Q: The target is an antibiotic biosynthesis monooxygenase from Sebaldella: MVVVTAKMFFNQGKLKEAENILKELIEKTNQEDGCIEYKSYLSNSSSDEIVIIEKWESQAHLDAHMKTKHFTELLPKIGEMCSKKTEISVYSPLI

The starting design is a 63-residue minibinder: SEEERRRERERRRRGLEFILQPYENRLDYVRGHESGPEAEAAIAAYEAAIAEVRRELRELDAQ

Computed backbone of the complex, before any changes:
Amino acid sequence: MVVVTAKMFFNQGKLKEAENILKELIEKTNQEDGCIEYKSYLSNSSSDEIVIIEKWESQAHLDAHMKTKHFTELLPKIGEMCSKKTEISVYSPLI
Amino acid sequence: SEEERRRERERRRRGLEFILQPYENRLDYVRGHESGPEAEAAIAAYEAAIAEVRRELRELDAQ
């Protein structure tokens, strides 16, 4: 199992505009083979920051995810509304 | 206006650059931690994906 956290930082007021794009990304991603969990969370310390927490059955499933049409088409649209690069961390289960 | 076109190109640039982050993160990991034919295939695949995004960035800059 591979776990990913992706923090995204939106320009002030832009997260509301991104919600429909994020919803489509999440819905399509949850239909992929090997997607155990793909869910977004709002930061309690900033109204312009979210984290997407992802769980994949394998690295190969995560690699396939990054080749999908919904990934390659929707991420650039989200990026147009962000103030800086995504902070990505990758984890394996500890226990 | 020229200023409006410049702002639109900058937005498009940020959008294209945004997808490079996950690709570069994965490529750096494979290069540092994996070996063998599967790692080599992954490296080639991510290099090609990055090259395609960078080609689109160059085309954007040429407008």

Where do they meet?

A: The binder's first helix lies across a hydrophobic patch formed by target Met66, Phe71, Leu75 and Ile88, touching it with Phe18, Ile19, Pro22 and Tyr23. At the edge, binder Arg26 and Tyr46 meet the acidic target Asp63. All structures and binding effects here come from prediction, not laboratory measurement.

Q: The first round tries P22Y. Is predicted binding better, worse or the same?

A: Far worse. Binder Pro22 rests against target Phe71 and Ile88, and with tyrosine there the binder has no reliable placement. The ring is probably too bulky for the space.

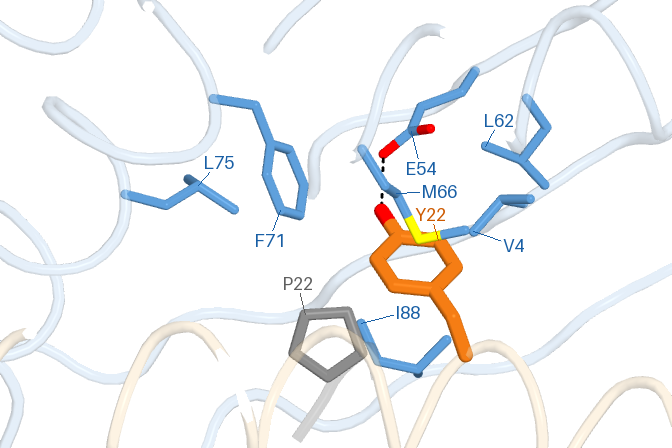
P22Y near target Met66, Phe71 and Ile88, with the old side chain gray, the new one orange and target residues blue. Dashes in these pictures mark polar contacts in a single prediction; the discussion ignores those that don't recur across predictions.

Q: Would you expect Y46K to loosen the binder's hold?

A: Yes, the predicted hold loosens greatly. Tyr46, on the binder's second helix, hydrogen-bonds to target Asp63 and leans on Met66. Lysine leaves no trustworthy pose, which suggests that a complementary charge cannot replace the ring and its hydroxyl.

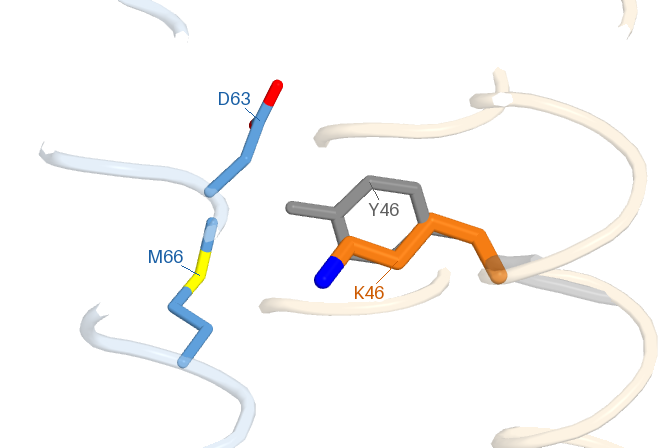
Y46K laid onto the earlier design's pose, beside target Asp63 and Met66.

Q: Judge Y23K: does modelled binding drop?

A: Yes, it drops steeply. Binder Tyr23 covers target Met66 and Phe71 and hydrogen-bonds to the Met66 backbone. The lysine variant finds no convincing position, plausibly because a charge suits this greasy surface poorly.

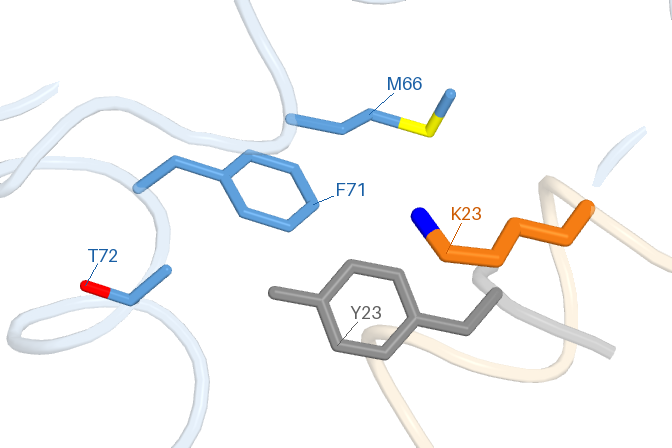
Y23K with target Met66, Phe71 and Thr72.

Q: Is N25F predicted to be a poorer binder than the running best, still the starting design?

A: No, a better one, and it becomes the running best. Binder Asn25 only grazes Ile88 and Val90 on a target strand, whereas phenylalanine settles against both. Covering these branched hydrophobic side chains probably supplies the gain, although binder Phe18 loses touch with target Thr86.

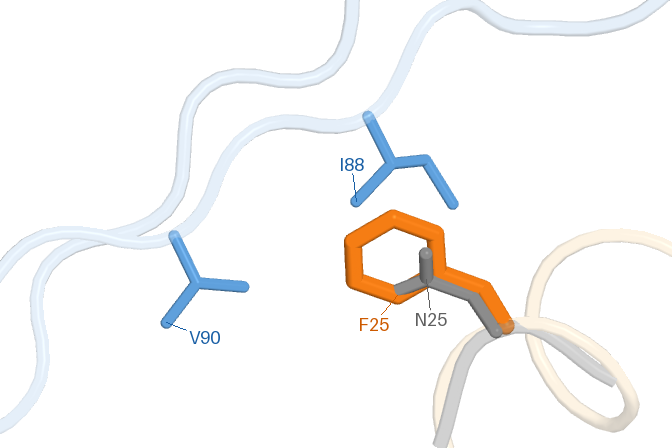
N25F with target Ile88 and Val90.

Q: Describe the predicted consequence of adding P22I.

A: Decline, and a large one. Where proline touches target Phe71 and Ile88, isoleucine meets Val4, Leu62, Met66 and Ile88 in a shifted pose. Binder Arg11 gains contacts, including a salt bridge to target Glu80, but binder Phe18 loses target Met8, Ile78 and Gly79. Unseating that ring may be the main cost.

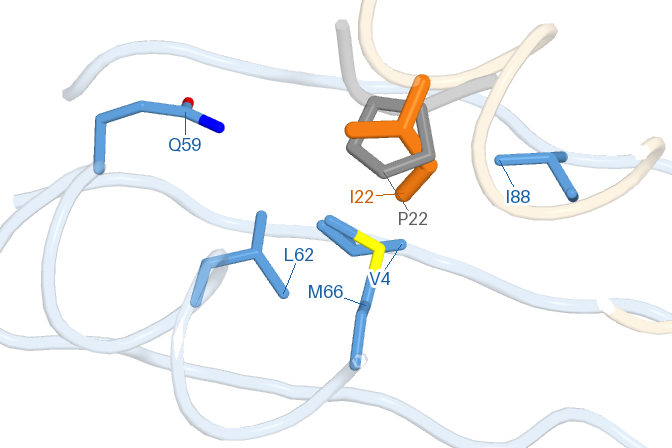
P22I with the old binder laid onto the new pose, near target Val4, Leu62, Met66 and Ile88.

Q: Is F25L better, worse or the same as the running best?

A: About the same in predicted binding, so Phe25 stays. Leucine keeps target Ile88 and gives up Val90, while binder Phe18 regains target Thr86. A sizeable hydrophobic side chain seems sufficient here, aromatic or not.

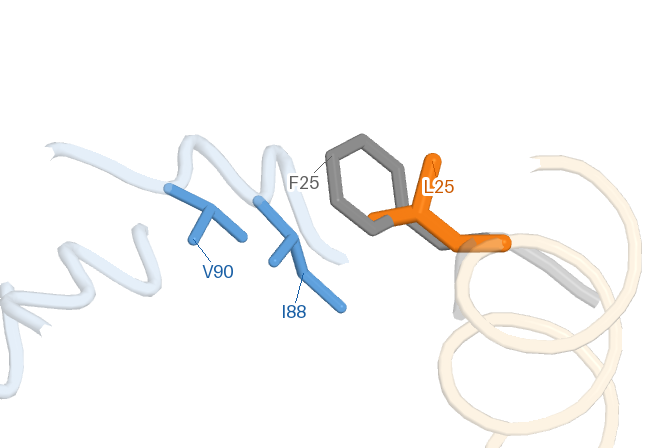
F25L with target Ile88 and Val90.

Q: Would you expect R12I to loosen the hold?

A: No, the predicted hold is essentially unchanged. Binder Arg12 merely brushes target Pro76 and Glu80, and isoleucine brushes only Glu80, so little seems to be at stake. Neutral swaps like this are not carried forward.

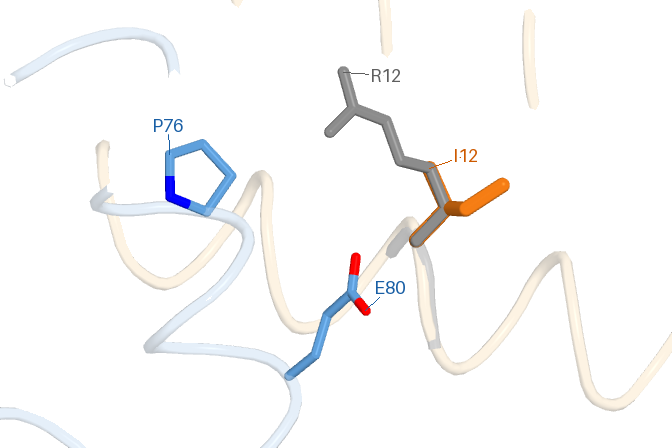
R12I with target Pro76 and Glu80.

Q: Judge Q21H: does computed binding drop?

A: No, it climbs, and Q21H+N25F becomes the running best. Like binder Gln21, histidine touches target Lys85 and Ile88 and hydrogen-bonds to the Thr86 backbone. It also lies against Thr86, as binder Phe18 does once more. The flat ring may fit more snugly while preserving the polar bond.

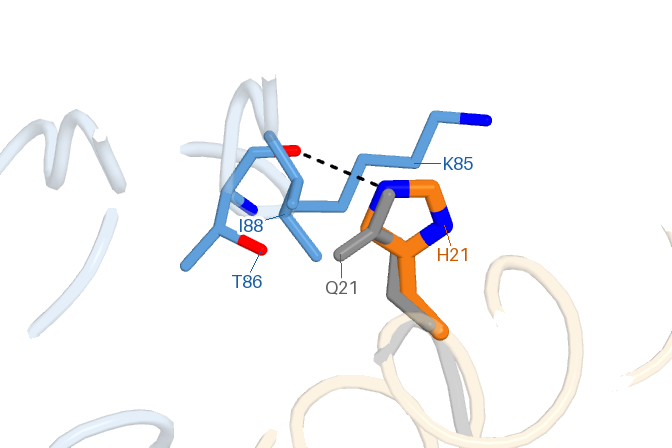
Q21H with target Lys85, Thr86 and Ile88.

Q: On this background, is P22I a poorer binder than the running best?

A: No, it is predicted to be a better one, making Q21H+P22I+N25F the running best. Isoleucine keeps proline's partners, target Phe71 and Ile88, and adds Met66, Leu75 and Thr86. Binder Arg26 gains a hydrogen bond to target Gln59 and contact with Leu62, and binder Tyr29 reaches target Val90, though binder Phe18, His21 and Tyr23 shed some contact.

Only His21 distinguishes this from the earlier P22I round. Perhaps it steadies the helix, letting isoleucine fill the hydrophobic patch without displacing the binder.

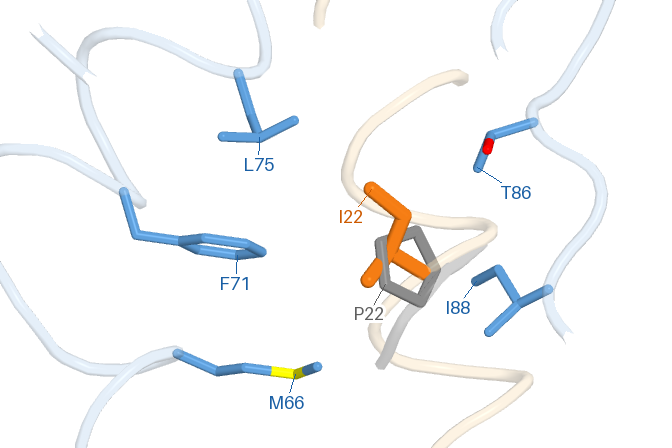
P22I with target Met66, Phe71, Leu75, Thr86 and Ile88.

Q: What is the predicted effect of R11A?

A: Negligible. Alanine touches target Glu80 as binder Arg11 does, and binder Arg14 picks up a hydrogen bond to that residue's backbone. The positive charge at position 11 appears dispensable.

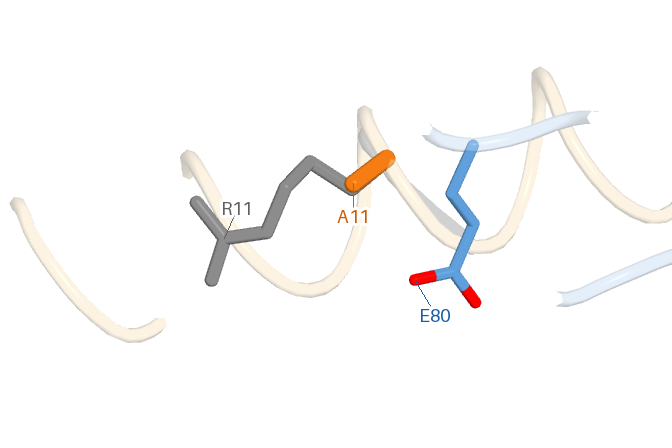
R11A with target Glu80.

Q: Is Y29R better, worse or the same for predicted binding?

A: Far worse. Binder Tyr29 lies against target Val90, and with arginine no dependable pose emerges. A flexible, charged side chain is probably a poor cover for that hydrophobic spot.

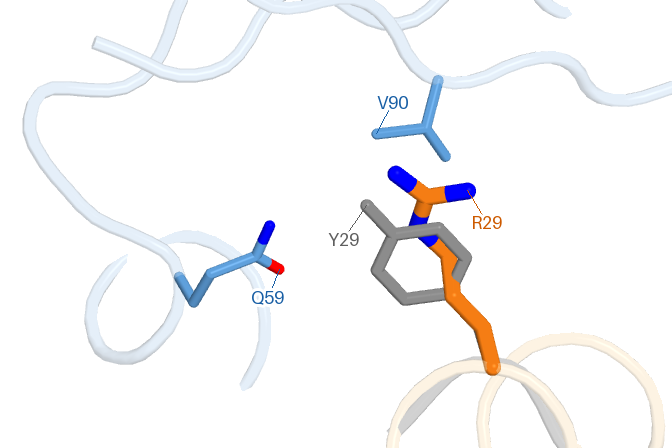
Y29R laid onto the earlier design's pose, near target Gln59 and Val90.

Q: Would you expect Y23A to loosen the hold?

A: Yes, the modelled hold loosens. Binder Tyr23 touches target Phe71 and hydrogen-bonds to the Met66 backbone, while alanine makes no lasting contact. Binder Ile19 also loses target Thr72, and binder Ile22 loses target Leu75, so the ring may support its neighbours too.

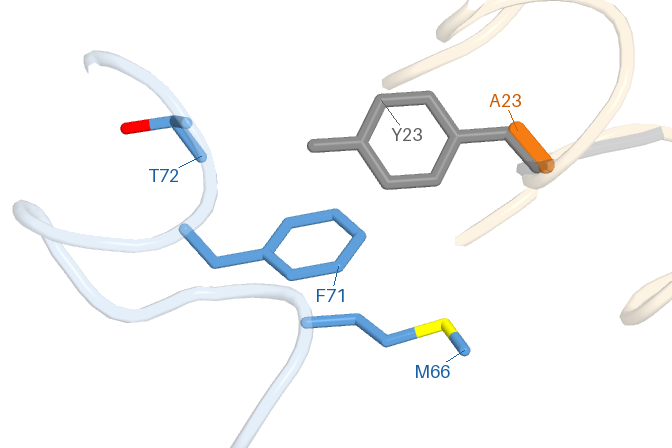
Y23A with target Met66, Phe71 and Thr72.

Q: Judge Y23F: does predicted binding drop?

A: No, it holds steady, and Tyr23 stays. Phenylalanine gives up the hydrogen bond to target Met66 but still meets Phe71. Together with the alanine and lysine rounds, this suggests that the ring matters more than the hydroxyl.

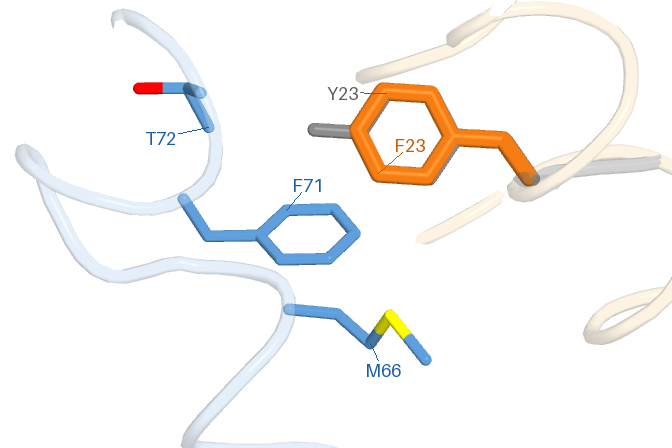
Y23F with target Met66, Phe71 and Thr72.

Q: Is E8A a poorer binder than the running best?

A: No, it is predicted to be about equivalent. Neither glutamate nor alanine at binder position 8 makes consistent contact with the target.

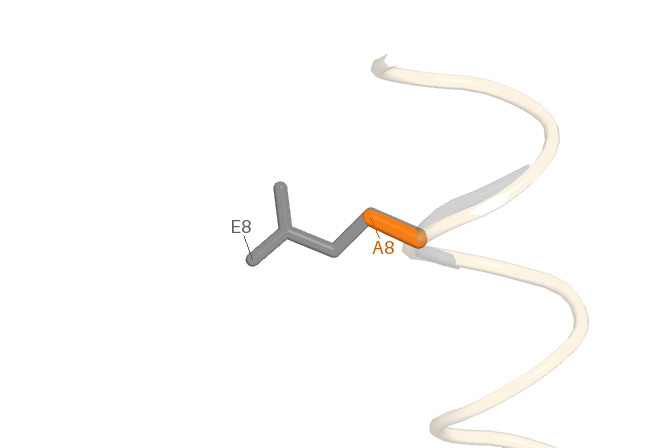
E8A, with no target residue close enough to be drawn.

Q: Give me a verdict on the predicted effect of I19L.

A: Neutral. Binder Ile19 touches target Phe71, Thr72, Leu75 and Pro76. Leucine keeps only Phe71 and Pro76, while binder Tyr23 regains target Met66. This hydrophobic position seems to accept either shape.

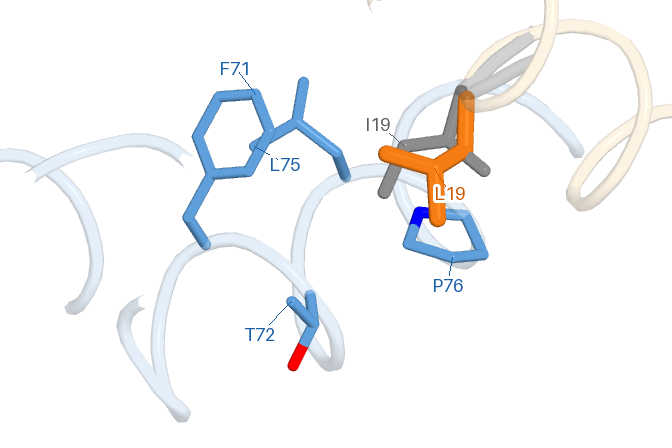
I19L with target Phe71, Thr72, Leu75 and Pro76.

Q: Is R14E better, worse or the same?

A: About the same in computed binding. Arginine and glutamate at binder position 14 both just skim target Gly79 and Glu80, probably too lightly for the reversed charge to matter.

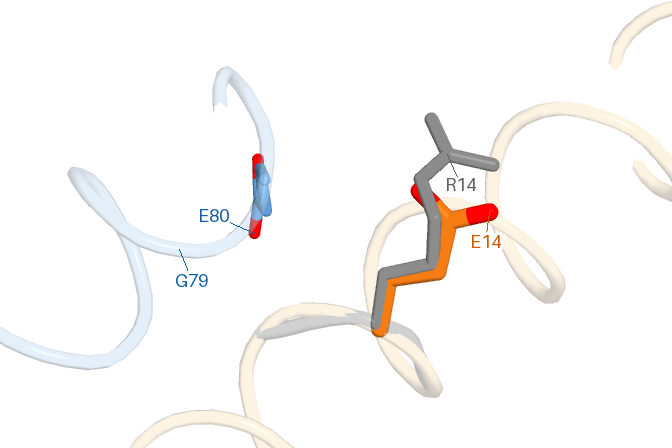
R14E with target Gly79 and Glu80.

Q: Would you expect R11L to loosen the hold?

A: Yes, the predicted hold loosens sharply. Leucine touches target Glu80, as binder Arg11 does, and the only contact lost is between binder Phe18 and target Lys85. The contacts do not explain so large a fall, especially as alanine is tolerated.

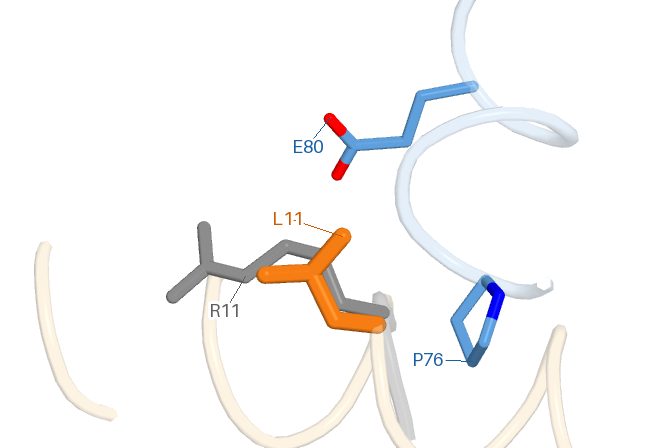
R11L with the old binder laid onto the new pose, near target Pro76 and Glu80.

Q: Judge F18L: does modelled binding drop?

A: Yes, it drops. Binder Phe18 nestles among target Met8, Leu75, Gly79, Cys82, Lys85 and Thr86, while leucine reaches only Leu75 and Gly79. Binder Ile19 and Ile22 also lose some contact. Leucine is probably too small to fill this pocket.

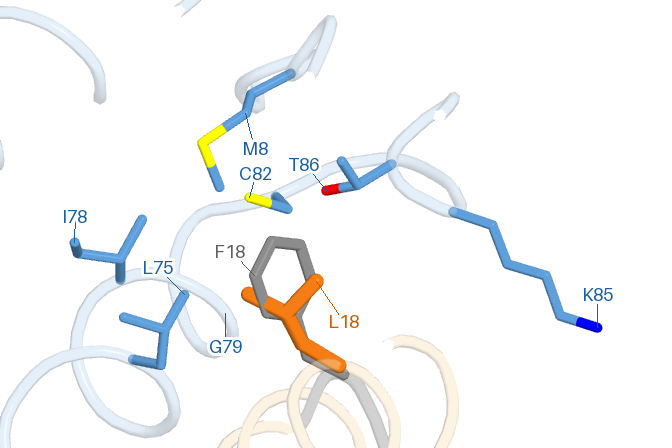
F18L with target Met8, Leu75, Gly79, Cys82, Lys85 and Thr86.

Q: Is R11K a poorer binder than the running best?

A: No, its predicted binding is about equal, so binder Arg11 stays. Lysine preserves both the positive charge and the contact with target Glu80.

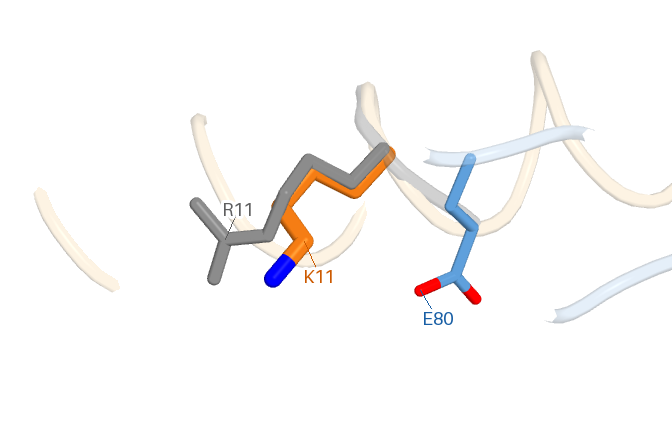
R11K with target Glu80.

Q: Which design is best overall?

A: Q21H+P22I+N25F, which is predicted to bind far better than the start, with a confidently modelled interface. Its sequence is: SEEERRRERERRRRGLEFILHIYEFRLDYVRGHESGPEAEAAIAAYEAAIAEVRRELRELDAQ

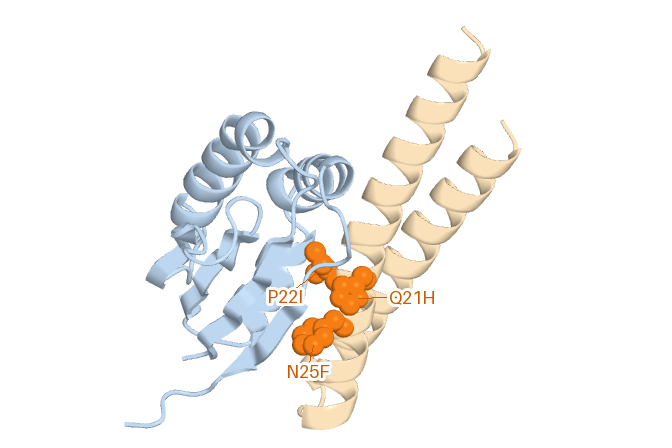
The whole final complex, with the target pale blue, the binder pale orange and the side chains changed by Q21H+P22I+N25F as orange spheres.

Q: What does this target want from a binder?

A: The predictions favor a hydrophobic helix face with carefully sized side chains. On the binder, that means phenylalanine at 18 for the pocket by target Met8 and Leu75, isoleucine or leucine at 19, and an aromatic ring at 23 against target Phe71. Phenylalanine or leucine at 25 covers target Ile88, and tyrosine at 29 covers target Val90. In the middle, isoleucine at 22 helps when position 21 is histidine, but hurts badly when it is glutamine.

At the polar edge, the favored design keeps binder Tyr46 and Arg26 paired with target Asp63, though no swap tests Arg26. Binder positions 8, 12 and 14 tolerate the swaps tried, and 11 accepts arginine, lysine or alanine.

The predictions argue against lysine at 23 or 46, arginine at 29, tyrosine at 22 and leucine at 11, and against trading the ring at 18 for leucine or the ring at 23 for alanine.